Client: The target is an ester cyclase from Micrococcales.

Target sequence: METAEKAVVRRFYEIAGRPEDLDEVVAPDLKGHAGAGSDLAELKASLASFLVPFPDLTPELRYLVQEDDLVSVWLTYTATHQADFAGVPASGRRVKFAEWDLMRVRDGKIVEITQYCDLFTIMSQIGALPTAAPA

Starting nanobody, numbered sequentially along the chain: QVQLVESGGGSVQAGGSLRLSCAASGYTSLVEKTAWFRQAPGKGDERVAVINYDGSYINYADSVKGRFTISQDNAKNTVYLQMNSLKPEDTALYYCASGYFGMFSSGYQNWGQGTQVTVSS

The two are predicted to dock like this:
Amino acid sequence: METAEKAVVRRFYEIAGRPEDLDEVVAPDLKGHAGAGSDLAELKASLASFLVPFPDLTPELRYLVQEDDLVSVWLTYTATHQADFAGVPASGRRVKFAEWDLMRVRDGKIVEITQYCDLFTIMSQIGALPTAAPA
Amino acid sequence: QVQLVESGGGSVQAGGSLRLSCAASGYTSLVEKTAWFRQAPGKGDERVAVINYDGSYINYADSVKGRFTISQDNAKNTVYLQMNSLKPEDTALYYCASGYFGMFSSGYQNWGQGTQVTVSS
């Protein structure tokens, strides 16, 4: 019953812990929105950077909604804070936060992606609330 | 909140150089990347250069490769755009934007007001 597009999107989350393998499901000419440029190398660098403090990042997909070649994903992540993030040394605390993603899939590859993650919740859970000392 | 203030714009003849600065203040520790955008009259926004927080990723628009260089001084929370060999078509409002960790691919949450660059023939 699941579409090929949704299957590609699920595979993305299965392998996102290994950014070097994203070529399997992400087009090399990945496009950003609203004037922001993005390509596969940029995506890999961003994900690799996020995995340093959160190496056990684990997705739980809640909803996948599709119209035409667009797939919208609502998910939660869990992880353990294991290295410096936002100026906060590893705390060992568990984090759980929401993410929304919108992906366009063409020819078995993600060609566009928009991601929004709830950074405020991460900061609250690791003790890096906005009232921490100013920079 | 991260605040971004650009400086260094102005008028220059074709072939000239300018250096733009993007000074960040506020809670900058969540900033993953900073980019320079430009908007020419009647055109949409163009990302001309991007640099991530540790300098391990840098990229340029094809229209500026070899002429523009993005750099950063993290001790000053400042990102620079060195613009050499300027052409009249580089005339635009230049502004910087920064994106937080976890917003990879397309997210810029903080935007500057911009600095005008005018390149005359």

Consultant: Every structure and outcome here is a model's prediction, not a measurement.

Client: What does E32->A + F101->Y + F104->L do to the nanobody?

Consultant: Predicted affinity falls sharply. In the starting design, E32 in CDR1 hydrogen-bonds to target S46, while in CDR3, F101 rests on target F85 and F104 on target L43, L47 and Q115. The variant cannot be placed reliably, and no single mutation can be blamed.

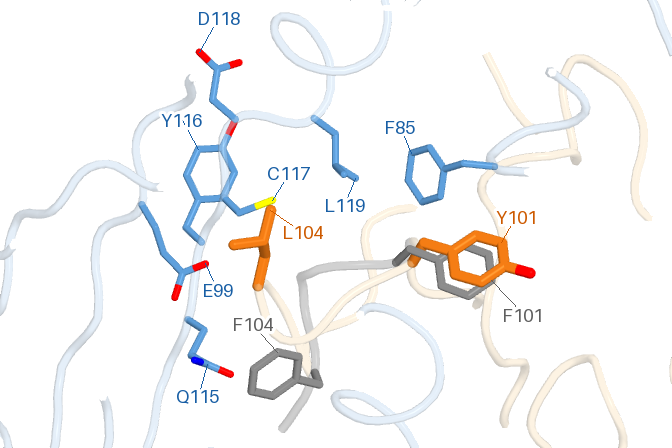
F104->L and F101->Y on the earlier pose near target F85 and Q115, with old side chains gray, new ones orange and target residues blue. Each close-up shows one of several predicted models, with close polar atoms joined by dashes; the text goes by what most predictions agree on, which may be fewer bonds.

Client: What about Y27->E + S29->Y + E32->F, all in CDR1?

Consultant: It is far less likely to bind, by the model. Y27 lies against target M123 and S29 against target A86. The variant replaces the first with a charge, enlarges the second and removes E32's hydrogen-bonding group. No dependable pose emerges to show which matters.

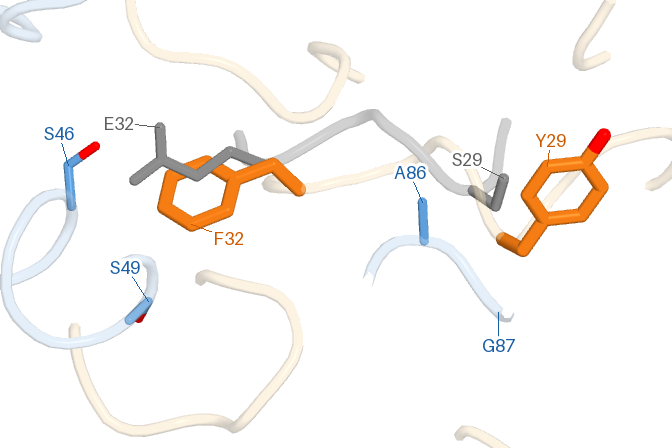
S29->Y and E32->F with target S46, S49 and A86.

Client: And Y57->R + S105->N + Y108->R?

Consultant: Predicted affinity drops steeply. Y57 in CDR2 covers target helix residues A41, E42 and A45, Y108 in CDR3 meets target A36, and S105 only grazes the target. Arginines may suit those alanine surfaces poorly, but the variant's placement is too uncertain to tell.

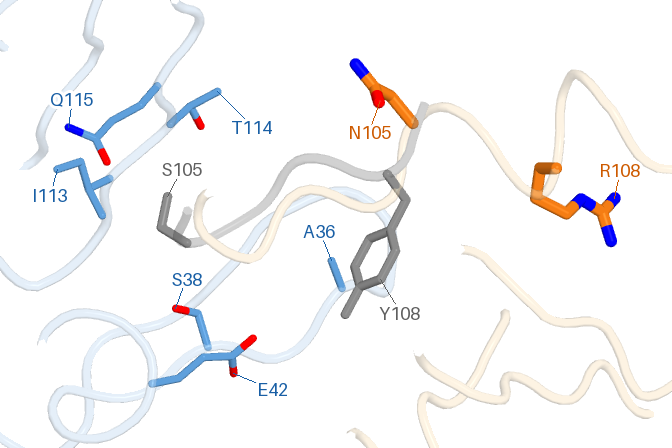
S105->N and Y108->R on the earlier pose, near target A36, S38 and I113.

Client: How does E32->A fare alone?

Consultant: The model makes binding much less likely. Alanine loses the hydrogen bond and packing with target S46, and a new contact between binder Y27 and target P130 does not compensate. The starting design seems to depend on E32 to hold S46.

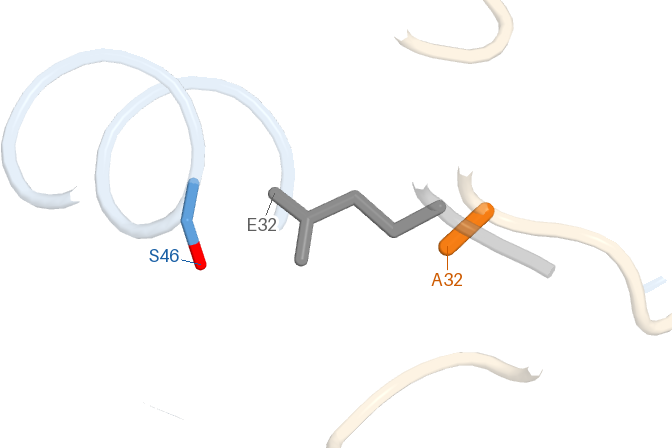
E32->A beside target S46.

Client: What comes of Y57->H + F101->I + F104->H?

Consultant: A large fall in predicted affinity. Three aromatic contact residues shrink, and the histidines add polarity, one where F104 meets target L43 and L47. Lost hydrophobic packing is plausible, though there is no trustworthy pose to confirm it.

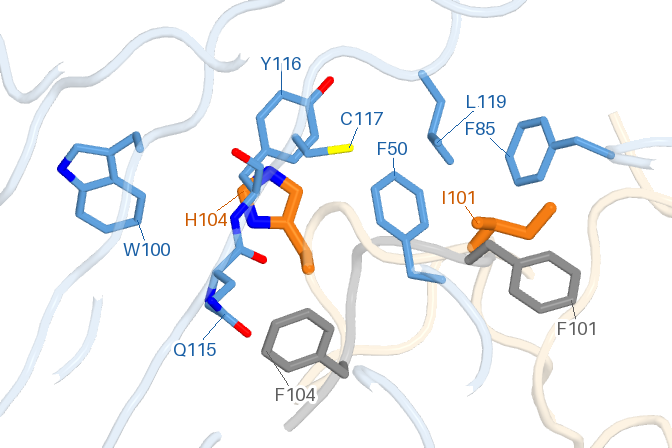
F104->H and F101->I on the earlier pose, near target F50, F85 and Q115.

Client: And Y27->V + G102->L + F104->E?

Consultant: This is also far less likely to bind, by the model, with no settled pose. Y27 loses the ring that meets target M123, G102 in CDR3 gains bulk where it brushes target F50, and F104 becomes charged beside target leucines. Any of these could hurt.

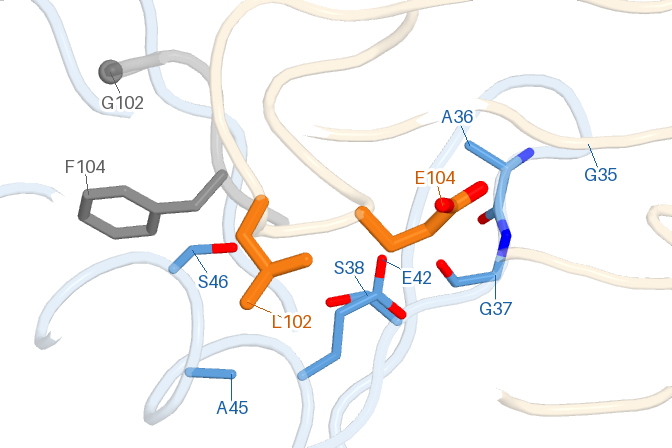
F104->E and G102->L on the earlier pose, near target S38, E42 and S46.

Client: What does Y57->N do by itself?

Consultant: Predicted affinity falls a long way, and the binder's position becomes uncertain. Asparagine is short and polar, so it probably cannot replace the broad ring lying across target A41, E42 and A45.

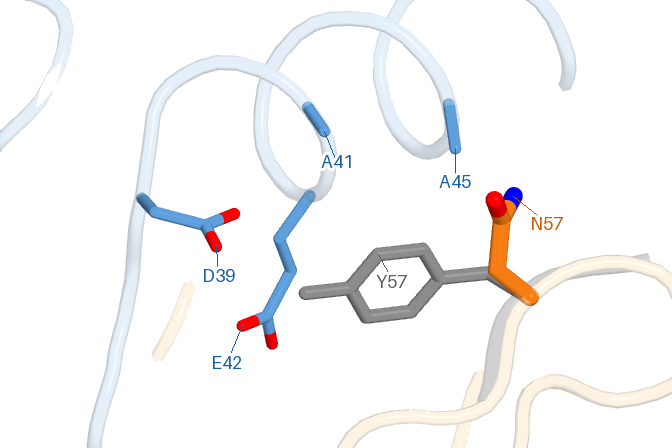
Y57->N on the earlier pose, with target D39, A41, E42 and A45.

Client: How about M103->A, in CDR3?

Consultant: Binding is less likely, by the model. Methionine only skims target Q115 and C117, and alanine skims G35 and Q115. Yet the pose shifts: binder F37 and Y108 leave target A36, and F104 trades target L43 for C117. Position 103 may influence how the loop sits.

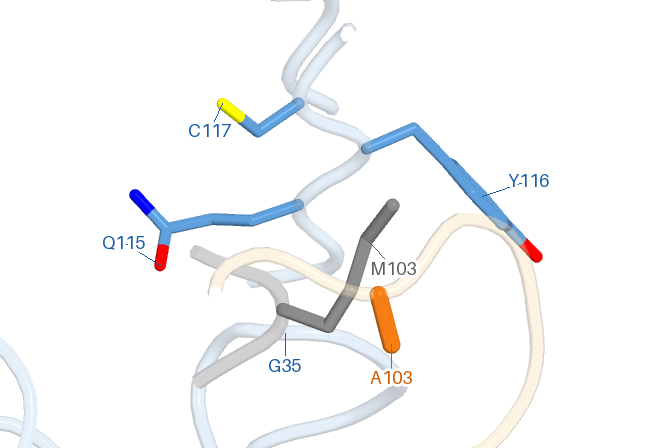
M103->A with target G35, Q115 and C117.

Client: And F104->L alone?

Consultant: Predicted affinity falls heavily, so the starting design remains the incumbent. Leucine is hydrophobic but smaller, and no reliable pose results. With the loop as it stands, the ring's packing against target L43, L47 and Q115 appears necessary.

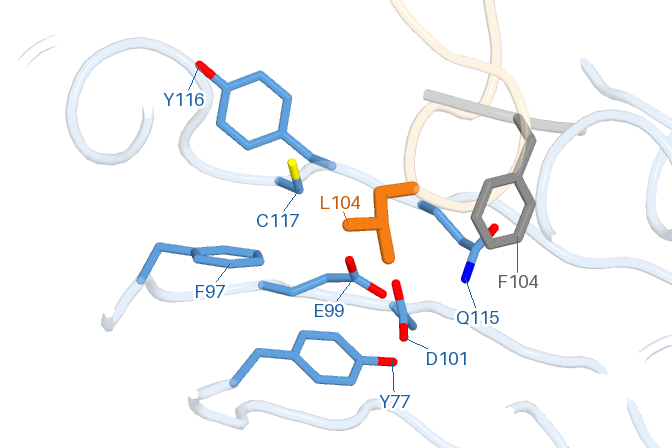
F104->L on the earlier pose, near target Y77, E99 and Q115.

Client: What happens with M103->P?

Consultant: Predicted affinity rises, and this becomes the incumbent. Where methionine hardly engaged, proline nestles against target F50, L57, Y77, E99 and C117 and forms a backbone hydrogen bond with target L47. Binder S105 and S106 gain hydrogen bonds to target S46 and I113, respectively. Proline restricts the backbone, which may shape CDR3 to fit this largely hydrophobic pocket.

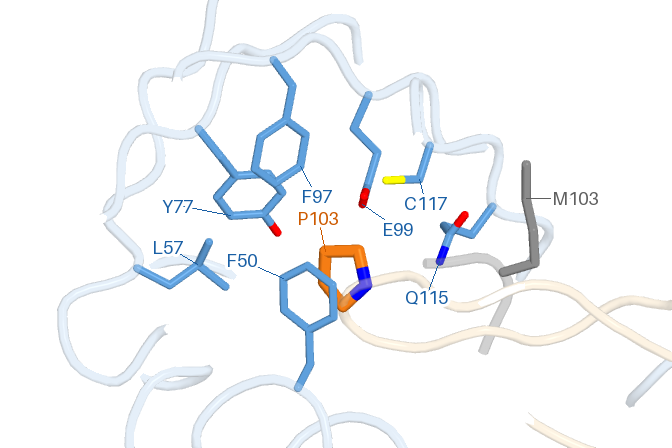
M103->P, with the old binder laid onto the new pose, among target F50, L57, Y77 and C117.

Client: With P103 kept, what about V31->I + F104->L + S106->L?

Consultant: The variant is more likely to bind, by the model, and all three mutations carry forward. Position 106 exchanges its hydrogen bond to target I113 for packing against target L30, G32, E42 and L43. L104 keeps the incumbent's contacts with target F12, L43, I113 and Q115, loses Y13, E99 and D101, and bonds to Q115 through its backbone. Binder residue 31 makes no lasting contact either way. Credit cannot be divided, but F104->L, damaging earlier, evidently depends on its neighbours.

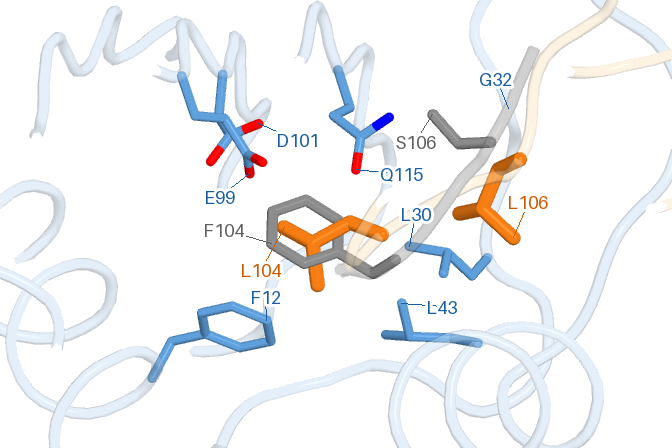
F104->L and S106->L with target F12, L30, L43 and Q115.

Client: And L30->I + Y57->F + G102->D in the binder?

Consultant: Predicted affinity plunges, leaving no credible pose. In the incumbent, binder L30 touches target L119, F120 and M123, Y57 hydrogen-bonds to target D39, and G102's backbone bonds to target S46. Altered branching, a missing hydroxyl or a charge in place of glycine could each be responsible.

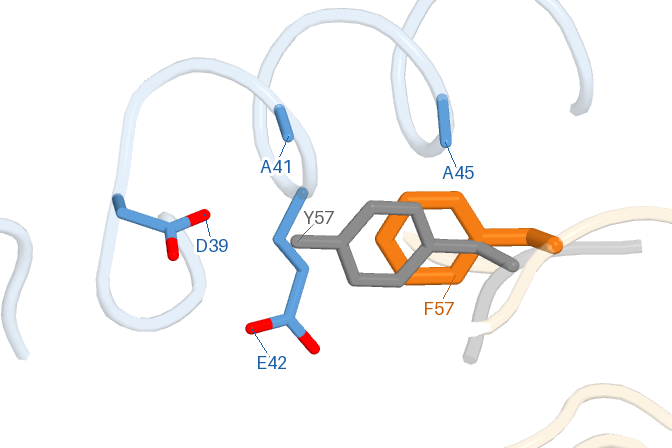
Y57->F with target D39, A41, E42 and A45.

Client: What does G99->A do, at the base of CDR3?

Consultant: Predicted affinity is essentially unchanged, so the incumbent keeps glycine. Neither residue holds a contact with the target. New contacts elsewhere, including a backbone hydrogen bond between binder G26 and target A133, bring no evident benefit.

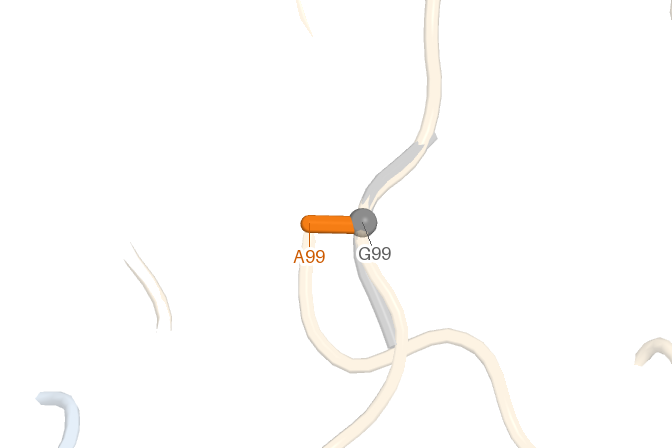
G99->A, with no target residue close enough to draw.

Client: How about Y57->V + N59->S + L104->F?

Consultant: By the model, binding becomes far less likely. Valine loses the hydrogen bond to target D39 and nearly all the helix packing, while binder residue 59 stays marginal. F104 still packs against target F12 and L43, but the backbone bonds from 104 to target Q115 and from P103 to target S46 disappear. Given Y57->N, losing the tyrosine is a reasonable suspect, though not isolated here.

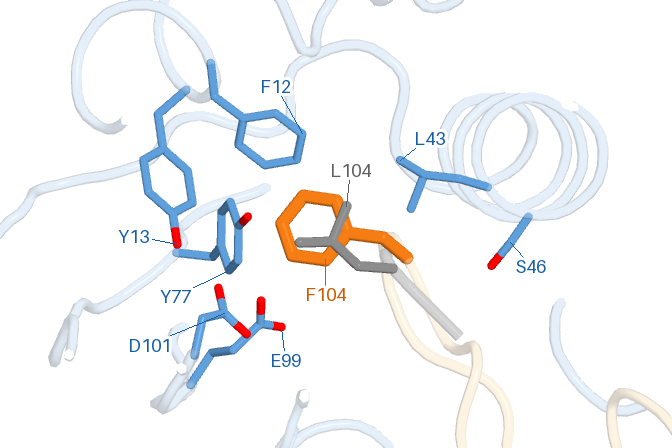
L104->F among target F12, Y13, L43 and E99.

Client: And E32->A + F101->Y + S105->A?

Consultant: Predicted affinity rises, making this the incumbent. Y101 retains the packing against target F85 and A86, and A105 retains the backbone bond to target S46. Binder D54 gains a hydrogen bond to target S49, while S29 loses one to target A86. These contacts do not clearly explain the gain. A32 makes no stable contact, but E32 was by now only brushing target S46 and S49. With the CDR3 backbone holding S46, the glutamate has probably become dispensable.

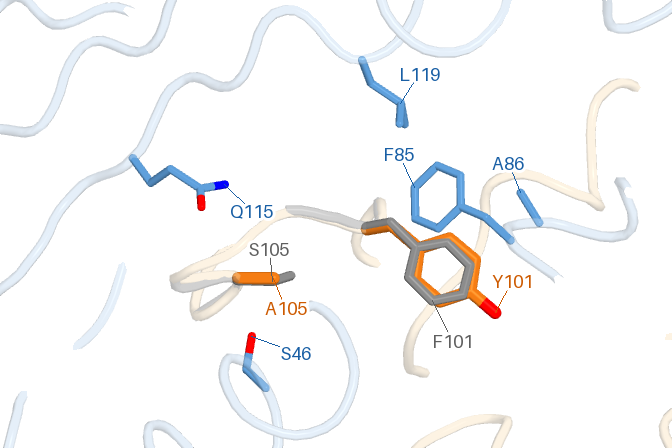
F101->Y and S105->A with target S46, F85 and A86.

Client: What follows from K33->E + L106->Y + G107->A?

Consultant: A steep fall in predicted affinity, without a convincing pose. Binder K33 forms a salt bridge with target E42, which glutamate would be expected to repel. Tyrosine may also crowd L106's site against target L30 and L43, and alanine adds bulk where G107 grazes target H33. Their effects cannot be separated.

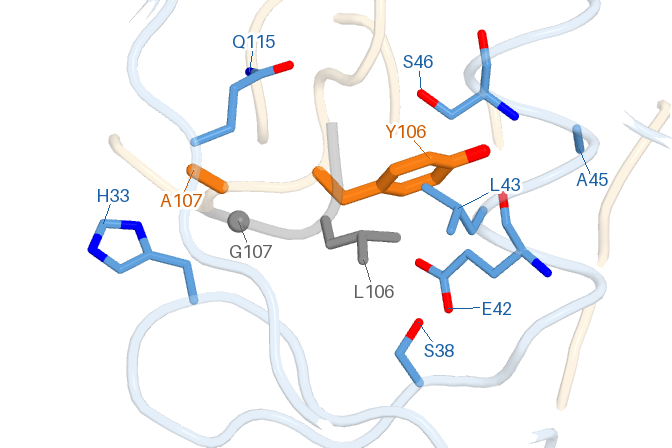
L106->Y and G107->A on the earlier pose, near target H33, E42 and L43.

Client: And Y53->R + Y57->F + A105->S?

Consultant: It is less likely to bind, by the model, and the incumbent stands. Binder residue 53 has no persistent contact before or after, and 105 keeps its backbone bond to target S46. F57 still covers the target helix but cannot hydrogen-bond to D39. Binder N59 also loses its bond to D39, and L106 its backbone bond to target H33. The missing hydroxyl may contribute, but no variant tests it alone.

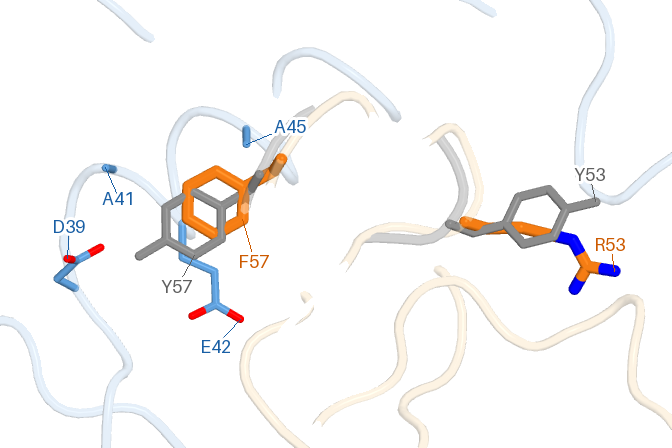
Y57->F and Y53->R with target D39, A41, E42 and A45.

Client: Which design is best overall?

Consultant: The one carrying V31->I + E32->A + F101->Y + M103->P + F104->L + S105->A + S106->L. Its predicted affinity is far above the start's, and its interface is modelled with confidence.

Final sequence: QVQLVESGGGSVQAGGSLRLSCAASGYTSLIAKTAWFRQAPGKGDERVAVINYDGSYINYADSVKGRFTISQDNAKNTVYLQMNSLKPEDTALYYCASGYYGPLALGYQNWGQGTQVTVSS

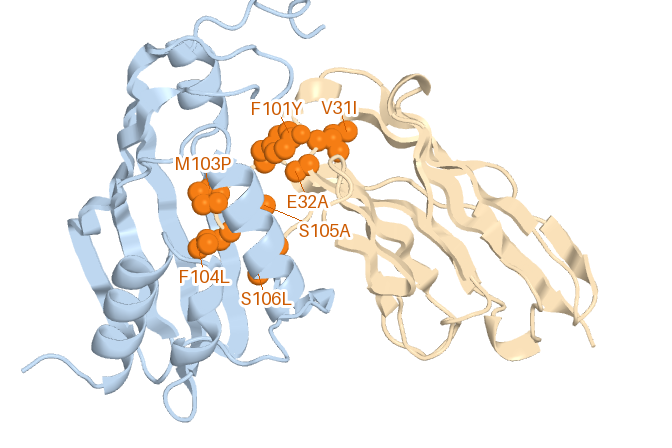
The whole final complex, with the target pale blue, the binder pale orange and side chains that differ from the start as orange spheres.

Client: What does this target want from a binder?

Consultant: The predictions favor a CDR3 that packs with hydrophobic side chains and hydrogen-bonds through its backbone to target H33, S46, L47 and Q115. Proline at 103, against target F50, L57 and Y77, is the only gain traced to a single mutation. Alongside it, leucines suit 104 and 106 around target L43, an aromatic at 101 covers target F85, and small residues fit 102 and 105.

Outside CDR3, they favor tyrosine at 57, with its ring on the target helix and its hydroxyl at target D39. The best design also keeps K33 and R47 paired with target E42, and binder Y27, L30 and Y100 on the hydrophobic patch of target L119, F120 and M123.

They argue against shrinking binder Y57 or putting alanine at 103 and, less certainly because those mutations come in groups, against acidic residues at 33, 102 or 104. Context matters too: E32->A and F104->L each sharply lower predicted affinity in the starting design, yet both belong to the best one, where CDR3 makes more extensive contact.